The target is a PqqD family protein from Sphingomonadales.

Target sequence: MHATFVRAPDVPTAEFGDELAVMDLKSGAYIAFNRTAADIWKLLESPRSLEQLCETLERQYRIDPERCREDVEGLLRELEQMGVIHRRDG

Starting nanobody, numbered sequentially along the chain: EVQLQASGGGLVQPGGSLRLSCAASGITFIPNAMSWYRQAPGKQREVVATINSDGSTNYQDSVEGRFTISRDMAKNTVYLQMNSLKPEDTAVYFCNARVGKYVSIYYWGQGTQVTVSS

Here is the predicted structure of the unmutated complex.
């Protein structure tokens, strides 16, 4: 069984220059993505497992697999805590 | 929820000092870096100072020697000590936290106004 992740509906987003940001309406804080994180955000338009996300990034970028997994796990945890993605446990 | 709120701004005369603080809450990882940015009216936001997780710091040339960034790891709070303030330092100051190294996000919060005027 593999957990998958998908973007929550109706997440407010904005562009600030070349930056993609996700707005937290309660606090007025927002998060901005670097290029690799923005790619993950786009992929999460559909449910994806951690493994699927890492495989896609490793194919597109020259990143050490262990560091890729650590960073992606961290990103998913932060986004889930903010409520902008949902975990689907299998 | 994630919150980064800069505080400690105000009106000060040239040559004066201010100490800004920014408490980060709701972030599950220790940030790789925390930075202060500023934005004056009609200008692009610019980085002022950064403190990295290893404690190393970087400063914009125009503030080096006058400003000092520091942090309190226990409180997850970053500070900016601003000395010898000049009118050109007038801006809204923001703090920012970066989480992750290769796949990273930047948390941005609300800013605090600093006005340096005689």
């Amino acid at each position: 069984m593999h957990a998958t992740f998908v973007r929550a509906p109706d997440v407010p987003t904005a562009e600030f220059g070349d930056e993609l940001a996700v707005m937290d309406l309660k606090s007025g804080a927002y998060i901005a993505f670097n290029r690799t994180a923005a790619d993950i955000w786009k992929l999460l338009e559909s449910p994806r497992s951690l493994e699927q996300l890492c495989e896609t990034l490793e194919r597109q970028y020259r990143i050490d697999p262990e560091r890729c997994r650590e960073d992606v796990e961290g990103l998913l945890r932060e986004l889930e805590q903010m409520g902008v993605i949902h975990r689907r446990d299998g | 929820e994630v919150q980064l709120q800069a505080s400690g701004g105000g009106l000060v005369q040239p040559g004066g000092s201010l100490r800004l603080s920014c408490a980060a809450s709701g972030i599950t990882f220790i940030p790789n870096a925390m930075s202060w940015y500023r934005q004056a009216p009609g200008k692009q936001r610019e980085v002022v100072a950064t403190i990295n997780s290893d404690g190393s710091t970087n400063y914009q040339d125009s503030v080096e020697g006058r400003f000092t960034i520091s942090r309190d790891m226990a409180k997850n709070t970053v500070y900016l000590q601003m000395n010898s303030l000049k009118p050109e330092d007038t801006a809204v100051y923001f703090c920012n936290a970066r989480v992750g190294k290769y796949v990273s996000i930047y948390y941005w919060g609300q800013g605090t106004q600093v006005t340096v005027s005689s």

All structures and binding outcomes described here are computed predictions, not measurements.

## Trial 1: Tyr107→Phe

In the binder's CDR3 loop, Tyr107 rests against target Ile31 and hydrogen-bonds to target Glu78. What happens when its hydroxyl is removed?

Result: The variant is superior by the score and becomes the baseline. Phe107 touches target Ile31 and Met82, while binder Thr28 gains a hydrogen bond to target Gln81. A plain ring probably suits those nonpolar neighbors better.

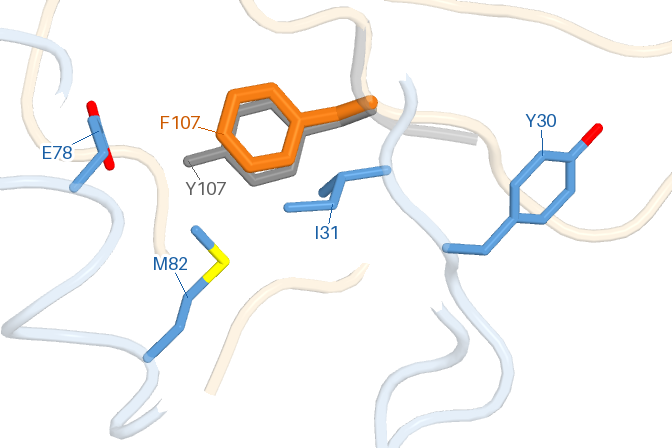
Tyr107→Phe, with the old side chain gray, the new one orange, and target Tyr30, Ile31, Glu78 and Met82 blue. Throughout, dashed lines are the polar contacts of just the one model drawn; the text goes by what most predictions agree on, which may be fewer bonds.

## Trial 2: Thr28→Ile/Ser104→Ala

Thr28 in CDR1 touches target Arg77 and hydrogen-bonds to Glu78 and Gln81. Ser104 in CDR3 pairs its backbone with target Asn34. How does the binder fare with both made nonpolar?

Result: By the score this pair is superior, and both mutations carry forward. Ile28 lies against target Arg77, Glu78 and Gln81, Ala104 keeps the pairing, and binder Gly26 gains a backbone hydrogen bond to Gln81. Isoleucine may suit the carbon stems of these helix side chains, although neither mutation is tested alone.

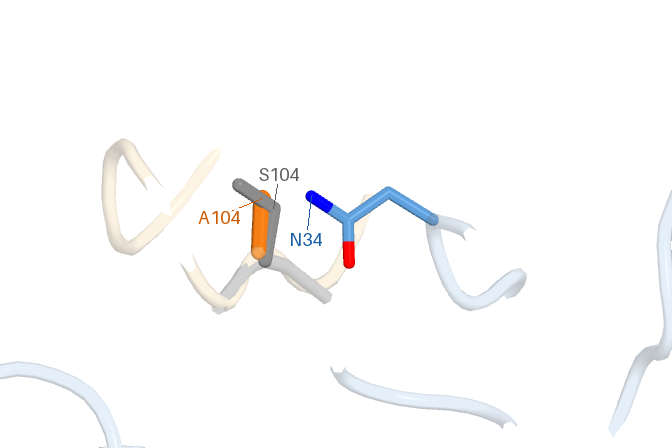
Ser104→Ala beside target Asn34.

## Trial 3: Tyr106→Phe

Tyr106 in CDR3 touches target Ala32 and pairs with its backbone. Does this hydroxyl matter?

Result: The two designs are about level by the score, so the baseline stays. Phe106 keeps both interactions and also reaches target Asn34, suggesting that the hydroxyl contributes little.

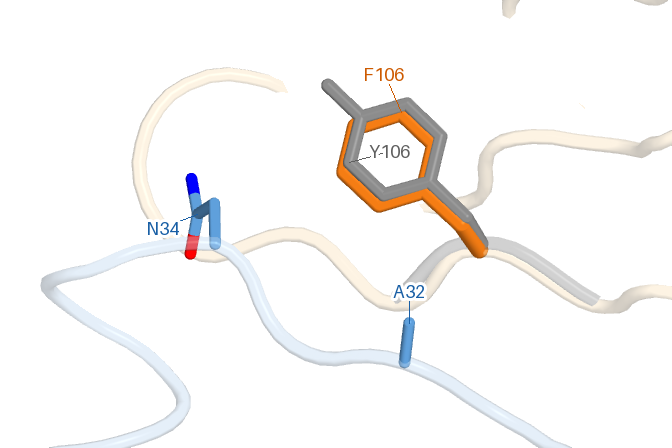
Tyr106→Phe beside target Ala32 and Asn34.

## Trial 4: Ile27→Leu/Lys101→Arg

Ile27 in CDR1 only grazes target Glu78 and Gln81. Lys101 in CDR3 makes a backbone hydrogen bond to target Asp71 and sits near the positive Arg67. What do two conservative swaps do?

Result: The variant is inferior by the score and is dropped. Arg101 keeps the bond and the like-charge neighbor, and Leu27 grazes only Glu78. Binder Glu1 and Val2 lose contact with target Ser27 and Met82, respectively. Those losses may matter, but cannot be assigned to either mutation.

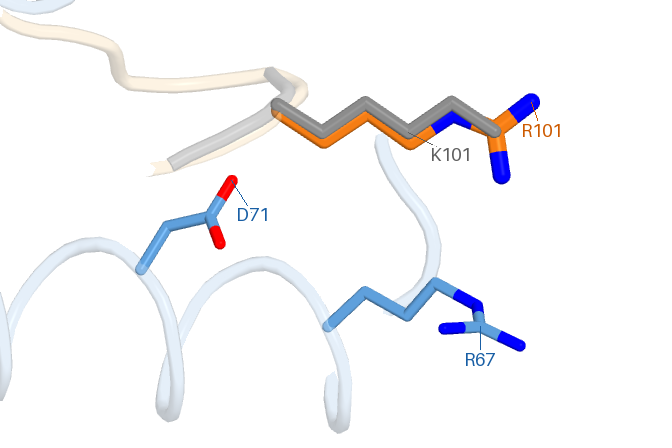
Lys101→Arg near target Arg67 and Asp71.

## Trial 5: Gly26→Phe/Phe107→Asp

Gly26 in CDR1 has a backbone hydrogen bond to target Gln81, and Phe107 now rests on target Ile31 and Glu78. What follows from adding one ring and trading another for an acid?

Result: This design is far inferior by the score and is discarded. No reliable binding arrangement emerges, so its contacts are unknown. Aspartate beside nonpolar Ile31 and negative Glu78 is a plausible problem, as is bulk at position 26.

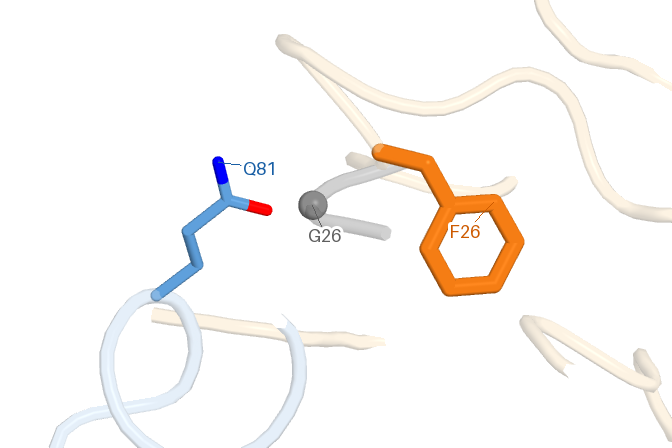
Gly26→Phe with target Gln81.

## Trial 6: Ile105→Thr

Ile105 in CDR3 sits against target Phe33, Leu75 and Glu78, where a strand meets a helix. How does a smaller, polar side chain do here?

Result: Threonine is far inferior by the score, so isoleucine stays. Thr105 reaches only Phe33, and the binder's N-terminus loses contacts with target Ser27 and Met82. This largely hydrophobic site appears to need fuller nonpolar packing.

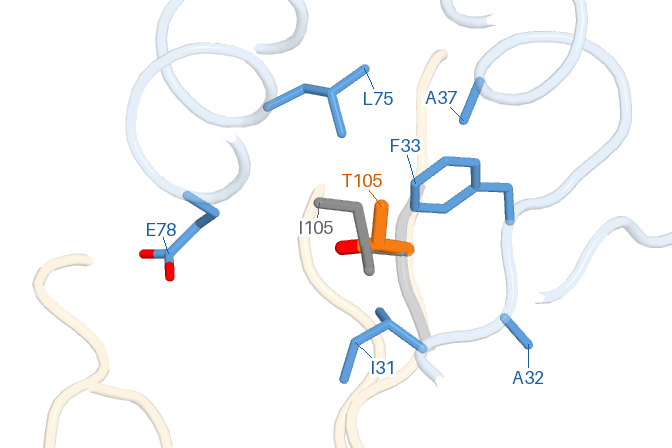
Ile105→Thr among target residues including Phe33, Leu75 and Glu78.

## Trial 7: Phe107→Trp

Binder Phe107 contacts target Ile31 and Glu78. What does a larger aromatic ring bring?

Result: By the score, tryptophan is far inferior and is not kept. It touches target Ala29, Tyr30, Ile31 and Met82, but binder Val2, Phe29 and Tyr106 lose packing against target Met82, Glu78 and Ala32, respectively. The larger ring seems to fit at the expense of the surrounding interface.

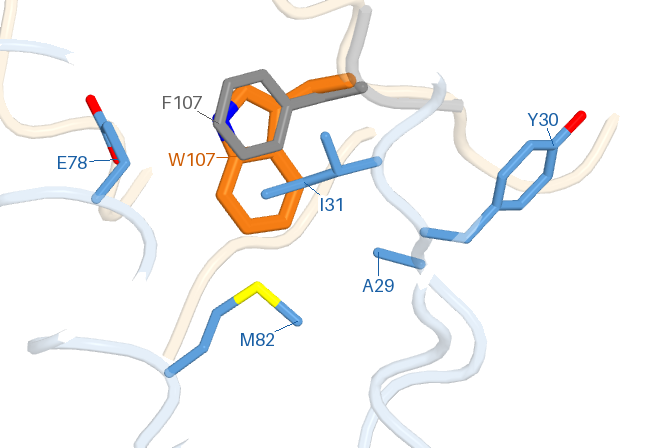
Phe107→Trp with target Ala29, Tyr30, Ile31, Glu78 and Met82.

## Trial 8: Gly26→Pro

Binder Gly26 meets target Gln81 through a backbone hydrogen bond. What if this flexible position is made rigid?

Result: The mutation is far inferior by the score, and glycine remains. Pro26 has no lasting target contact, binder Val2 lets go of target Ser27 and Met82, and binder Ile28 leaves target Arg77. Proline restricts backbone angles and lacks an amide hydrogen, either of which could disturb the loop.

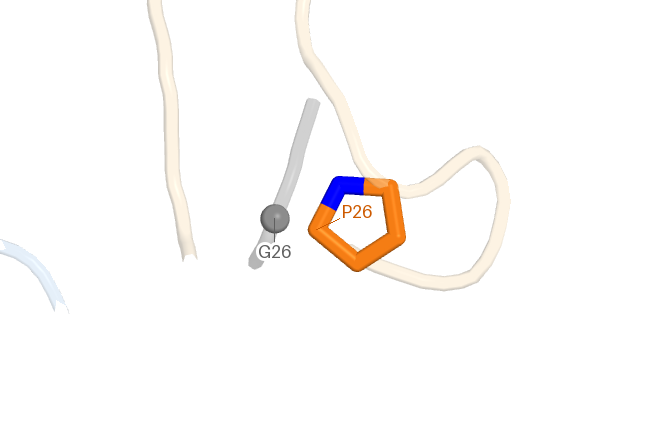
Gly26→Pro, with the old binder laid onto the new pose and no target residue close enough to draw.

## Trial 9: Val103→Ala/Ile105→Glu/Phe107→Leu

Val103 in CDR3 nestles against target Thr36, Ala37, Asp71 and Leu75. Ile105 touches target Phe33, Leu75 and Glu78, and Phe107 touches target Ile31 and Glu78. How do two smaller side chains and an acid compare?

Result: The combination is far inferior by the score and is set aside. The binder cannot be placed with confidence. A negative charge in the hydrophobic site beside Glu78 is a likely cause, though reduced packing on either side may contribute.

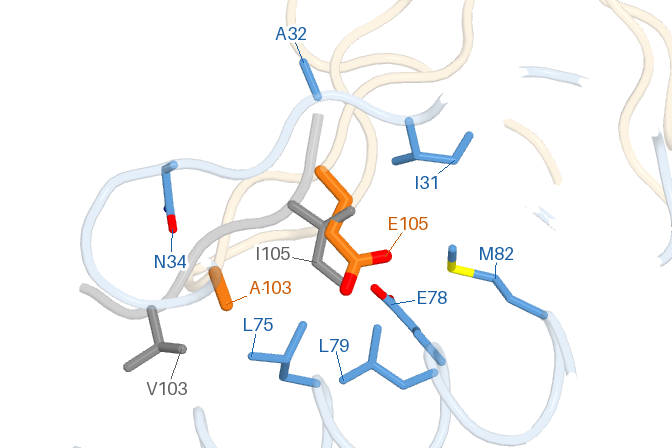
Val103→Ala/Ile105→Glu with target residues including Ile31, Leu75 and Glu78.

## Trial 10: Phe29→Gly/Ala104→Ser/Tyr106→Phe

Phe29 in CDR1 lies on target Gly74, Arg77 and Glu78, with a backbone hydrogen bond to Glu78. Binder Ala104 and Tyr106 pair with target Asn34 and Ala32. What is the net effect of removing a ring, restoring serine and dropping a hydroxyl?

Result: The trio is superior by the score and becomes the baseline. Gly29 retains only the backbone bond, Ser104 keeps the pairing, and Phe106 touches target Ala32, Phe33 and Asn34. Glycine may let the loops settle differently. Tyr106→Phe alone makes little difference in trial 3, so the gain probably involves the other mutations or the combination.

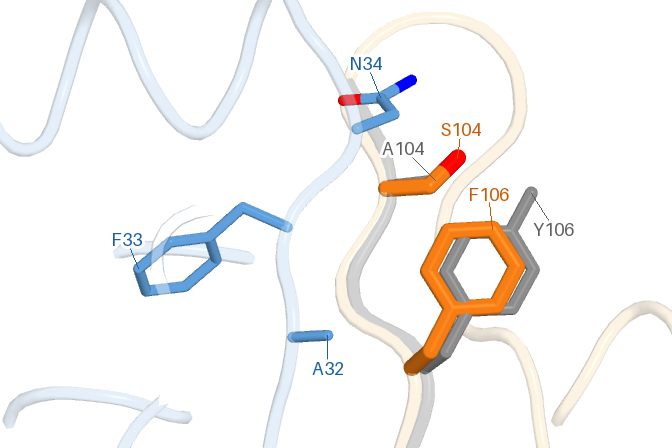
Ala104→Ser/Tyr106→Phe along target Ala32, Phe33 and Asn34.

## Trial 11: Asn58→Asp/Arg98→Gln

Neither Asn58 in CDR2 nor Arg98 in CDR3 consistently touches the target. Does changing them matter?

Result: The variant is far inferior by the score and is not adopted. The new residues also lack stable target contacts, yet the binder sits differently. Direct contacts do not explain this; altered loop support or a more negative charge might.

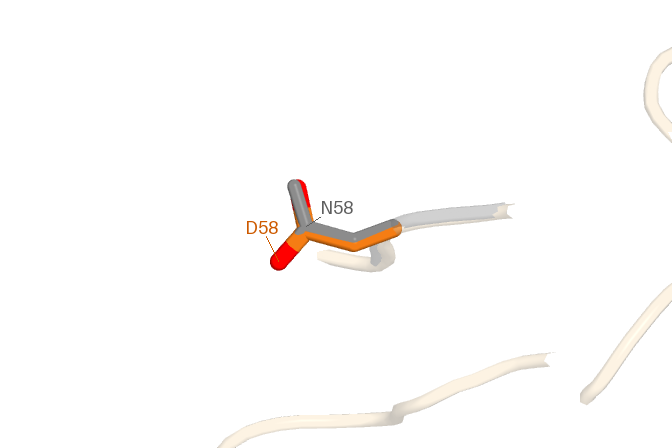
Asn58→Asp, with the old binder laid onto the new pose and no target residue near enough to show.

## Trial 12: Ile30→Arg

Binder Ile30 in CDR1 has no persistent contact with the target. What does a positive charge do there?

Result: The score is essentially unchanged, and the baseline keeps isoleucine. Arg30 finds no steady partner either, which likely explains the tolerance.

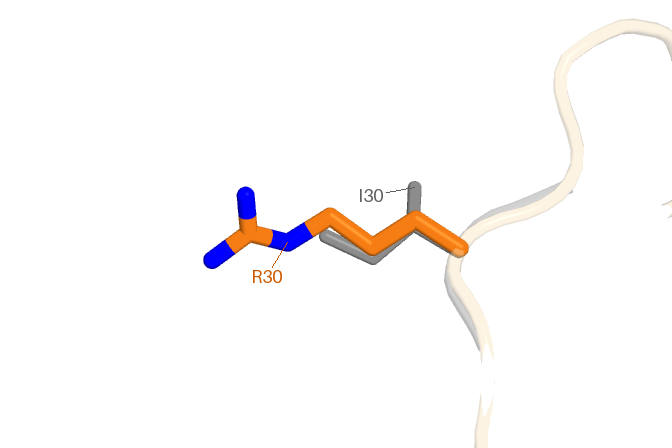
Ile30→Arg, with no target residue close enough to draw.

## Trial 13: Gly26→Lys/Ile27→Phe/Ser104→Arg

Binder Gly26 hydrogen-bonds to target Gln81, Ile27 brushes target Glu78, and Ser104 pairs with target Asn34. How does the interface respond to three larger side chains?

Result: By the score the design is far inferior, leaving the baseline unchanged. Arg104 keeps the pairing and Phe27 reaches Gln81, but Lys26 loses its bond. Binder Phe106 also leaves target Phe33 and Asn34, and Val2 loses its bond to target Ser27. Replacing Gly26 is one suspect, consistent with trial 8, but is not isolated here.

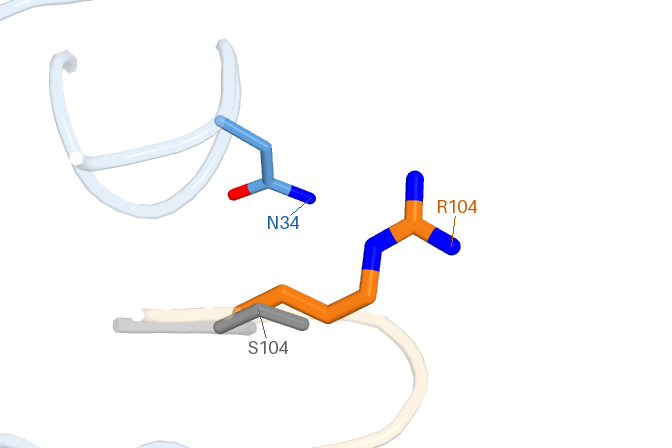
Ser104→Arg beside target Asn34.

## Trial 14: Val99→Asn/Val103→Leu/Ile105→Lys

In CDR3, Val99 skims target Glu78, Val103 contacts target Thr36, Ala37, Ile40, Asp71 and Leu75, and Ile105 contacts target Ile31, Phe33, Leu75 and Glu78. What comes of an amide, a longer branch and a positive charge?

Result: This set is far inferior by the score and is dropped. The prediction yields no dependable complex. Burying lysine could cost more than attraction to Glu78 repays, and leucine may crowd its site.

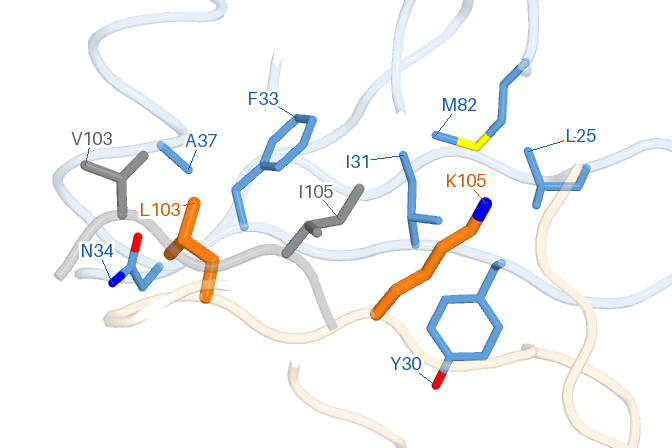
Val103→Leu/Ile105→Lys, laid onto the earlier design's pose, with target residues including Ile31, Phe33 and Ala37.

## Trial 15: Ile27→Arg/Ser104→Leu/Ile105→Trp

Binder Ile27 lightly touches target Glu78, Ser104 pairs with target Asn34, and Ile105 sits among target Ile31, Phe33, Leu75 and Glu78. What happens with a charge in CDR1 and more hydrophobic bulk in CDR3?

Result: The variant is far inferior by the score, and the baseline holds. Arg27 makes only glancing contacts, Leu104 keeps the pairing, and Trp105 adds target Asp71 and Gly74. However, binder Val2, Gly26 and Ile28 lose contacts with target Ser27, Gln81 and Arg77, respectively. Tryptophan may wedge the surfaces apart, though the other mutations could share responsibility.

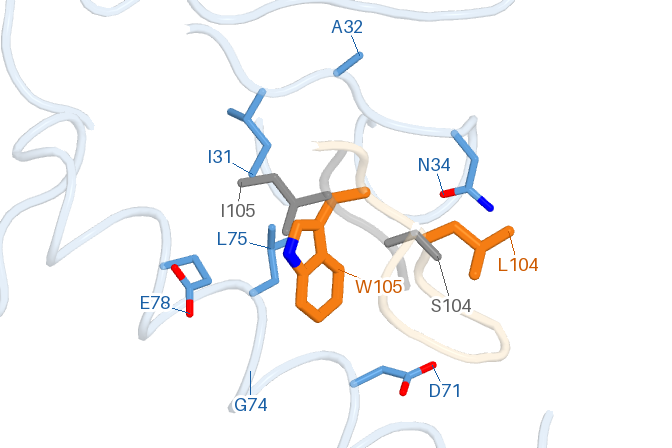
Ser104→Leu/Ile105→Trp with target residues including Asn34, Asp71, Gly74 and Leu75.

## Trial 16: Phe106→Val

Binder Phe106 lies along target Ala32, Phe33 and Asn34 and pairs with the Ala32 backbone. How does valine, a smaller residue common in strands, compare?

Result: Valine is far inferior by the score, so phenylalanine stays. Val106 touches and pairs with target Tyr30 instead, while binder Gly26, Ser104 and Ile105 lose contacts with target Gln81, Asn34 and Ile31, respectively. A ring here probably helps keep the two strands aligned.

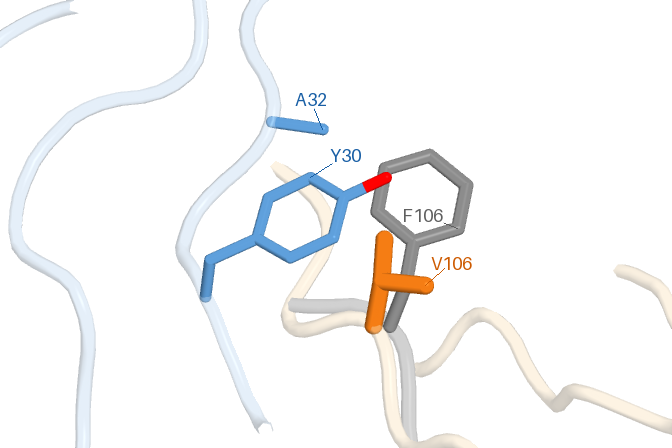
Phe106→Val with target Tyr30 and Ala32, the old binder laid onto the new pose.

## What this target wants

The best design comes from trial 10 and is far superior to the start by the score, with a confidently predicted interface. It carries Thr28→Ile/Phe29→Gly/Tyr106→Phe/Tyr107→Phe.

Final sequence: EVQLQASGGGLVQPGGSLRLSCAASGIIGIPNAMSWYRQAPGKQREVVATINSDGSTNYQDSVEGRFTISRDMAKNTVYLQMNSLKPEDTAVYFCNARVGKYVSIFFWGQGTQVTVSS

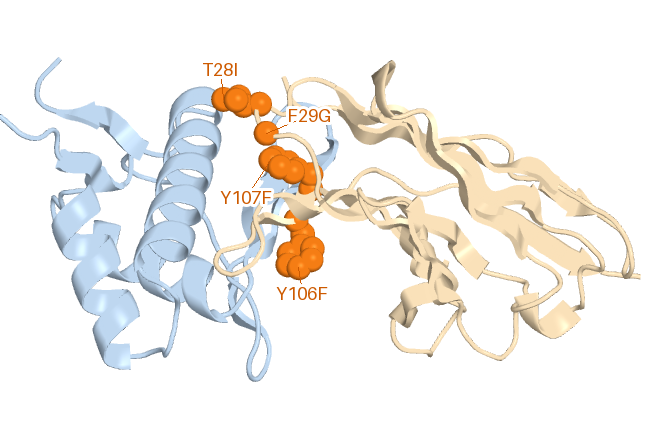
The final complex, with the target pale blue, the binder pale orange and side chains that differ from the start as orange spheres.

The predictions favor a CDR3 that runs along the target's strand, pairing the backbones of binder Ser104, Phe106 and Trp108 with target Asn34, Ala32 and Tyr30. Binder residues 101 to 103 add backbone hydrogen bonds to target Asp71. Among side chains, they favor isoleucine at 105, an aromatic ring at 106 and phenylalanine at 107. Valine at 103 and serine or alanine at 104 also fit, though neither position is varied alone.

In CDR1, the favored design meets the target helix around Glu78 and Gln81 with Gly26, Ile28 and Gly29, the last two supported only by combined mutations.

The predictions argue against proline at 26, threonine at 105, valine at 106 and tryptophan at 107. Less directly, they discourage charges at 105 or 107 and extra bulk at 105. Added contacts at one position can come with losses elsewhere, and even changing residues that make no steady target contact, such as 58 and 98 together, can weaken predicted binding.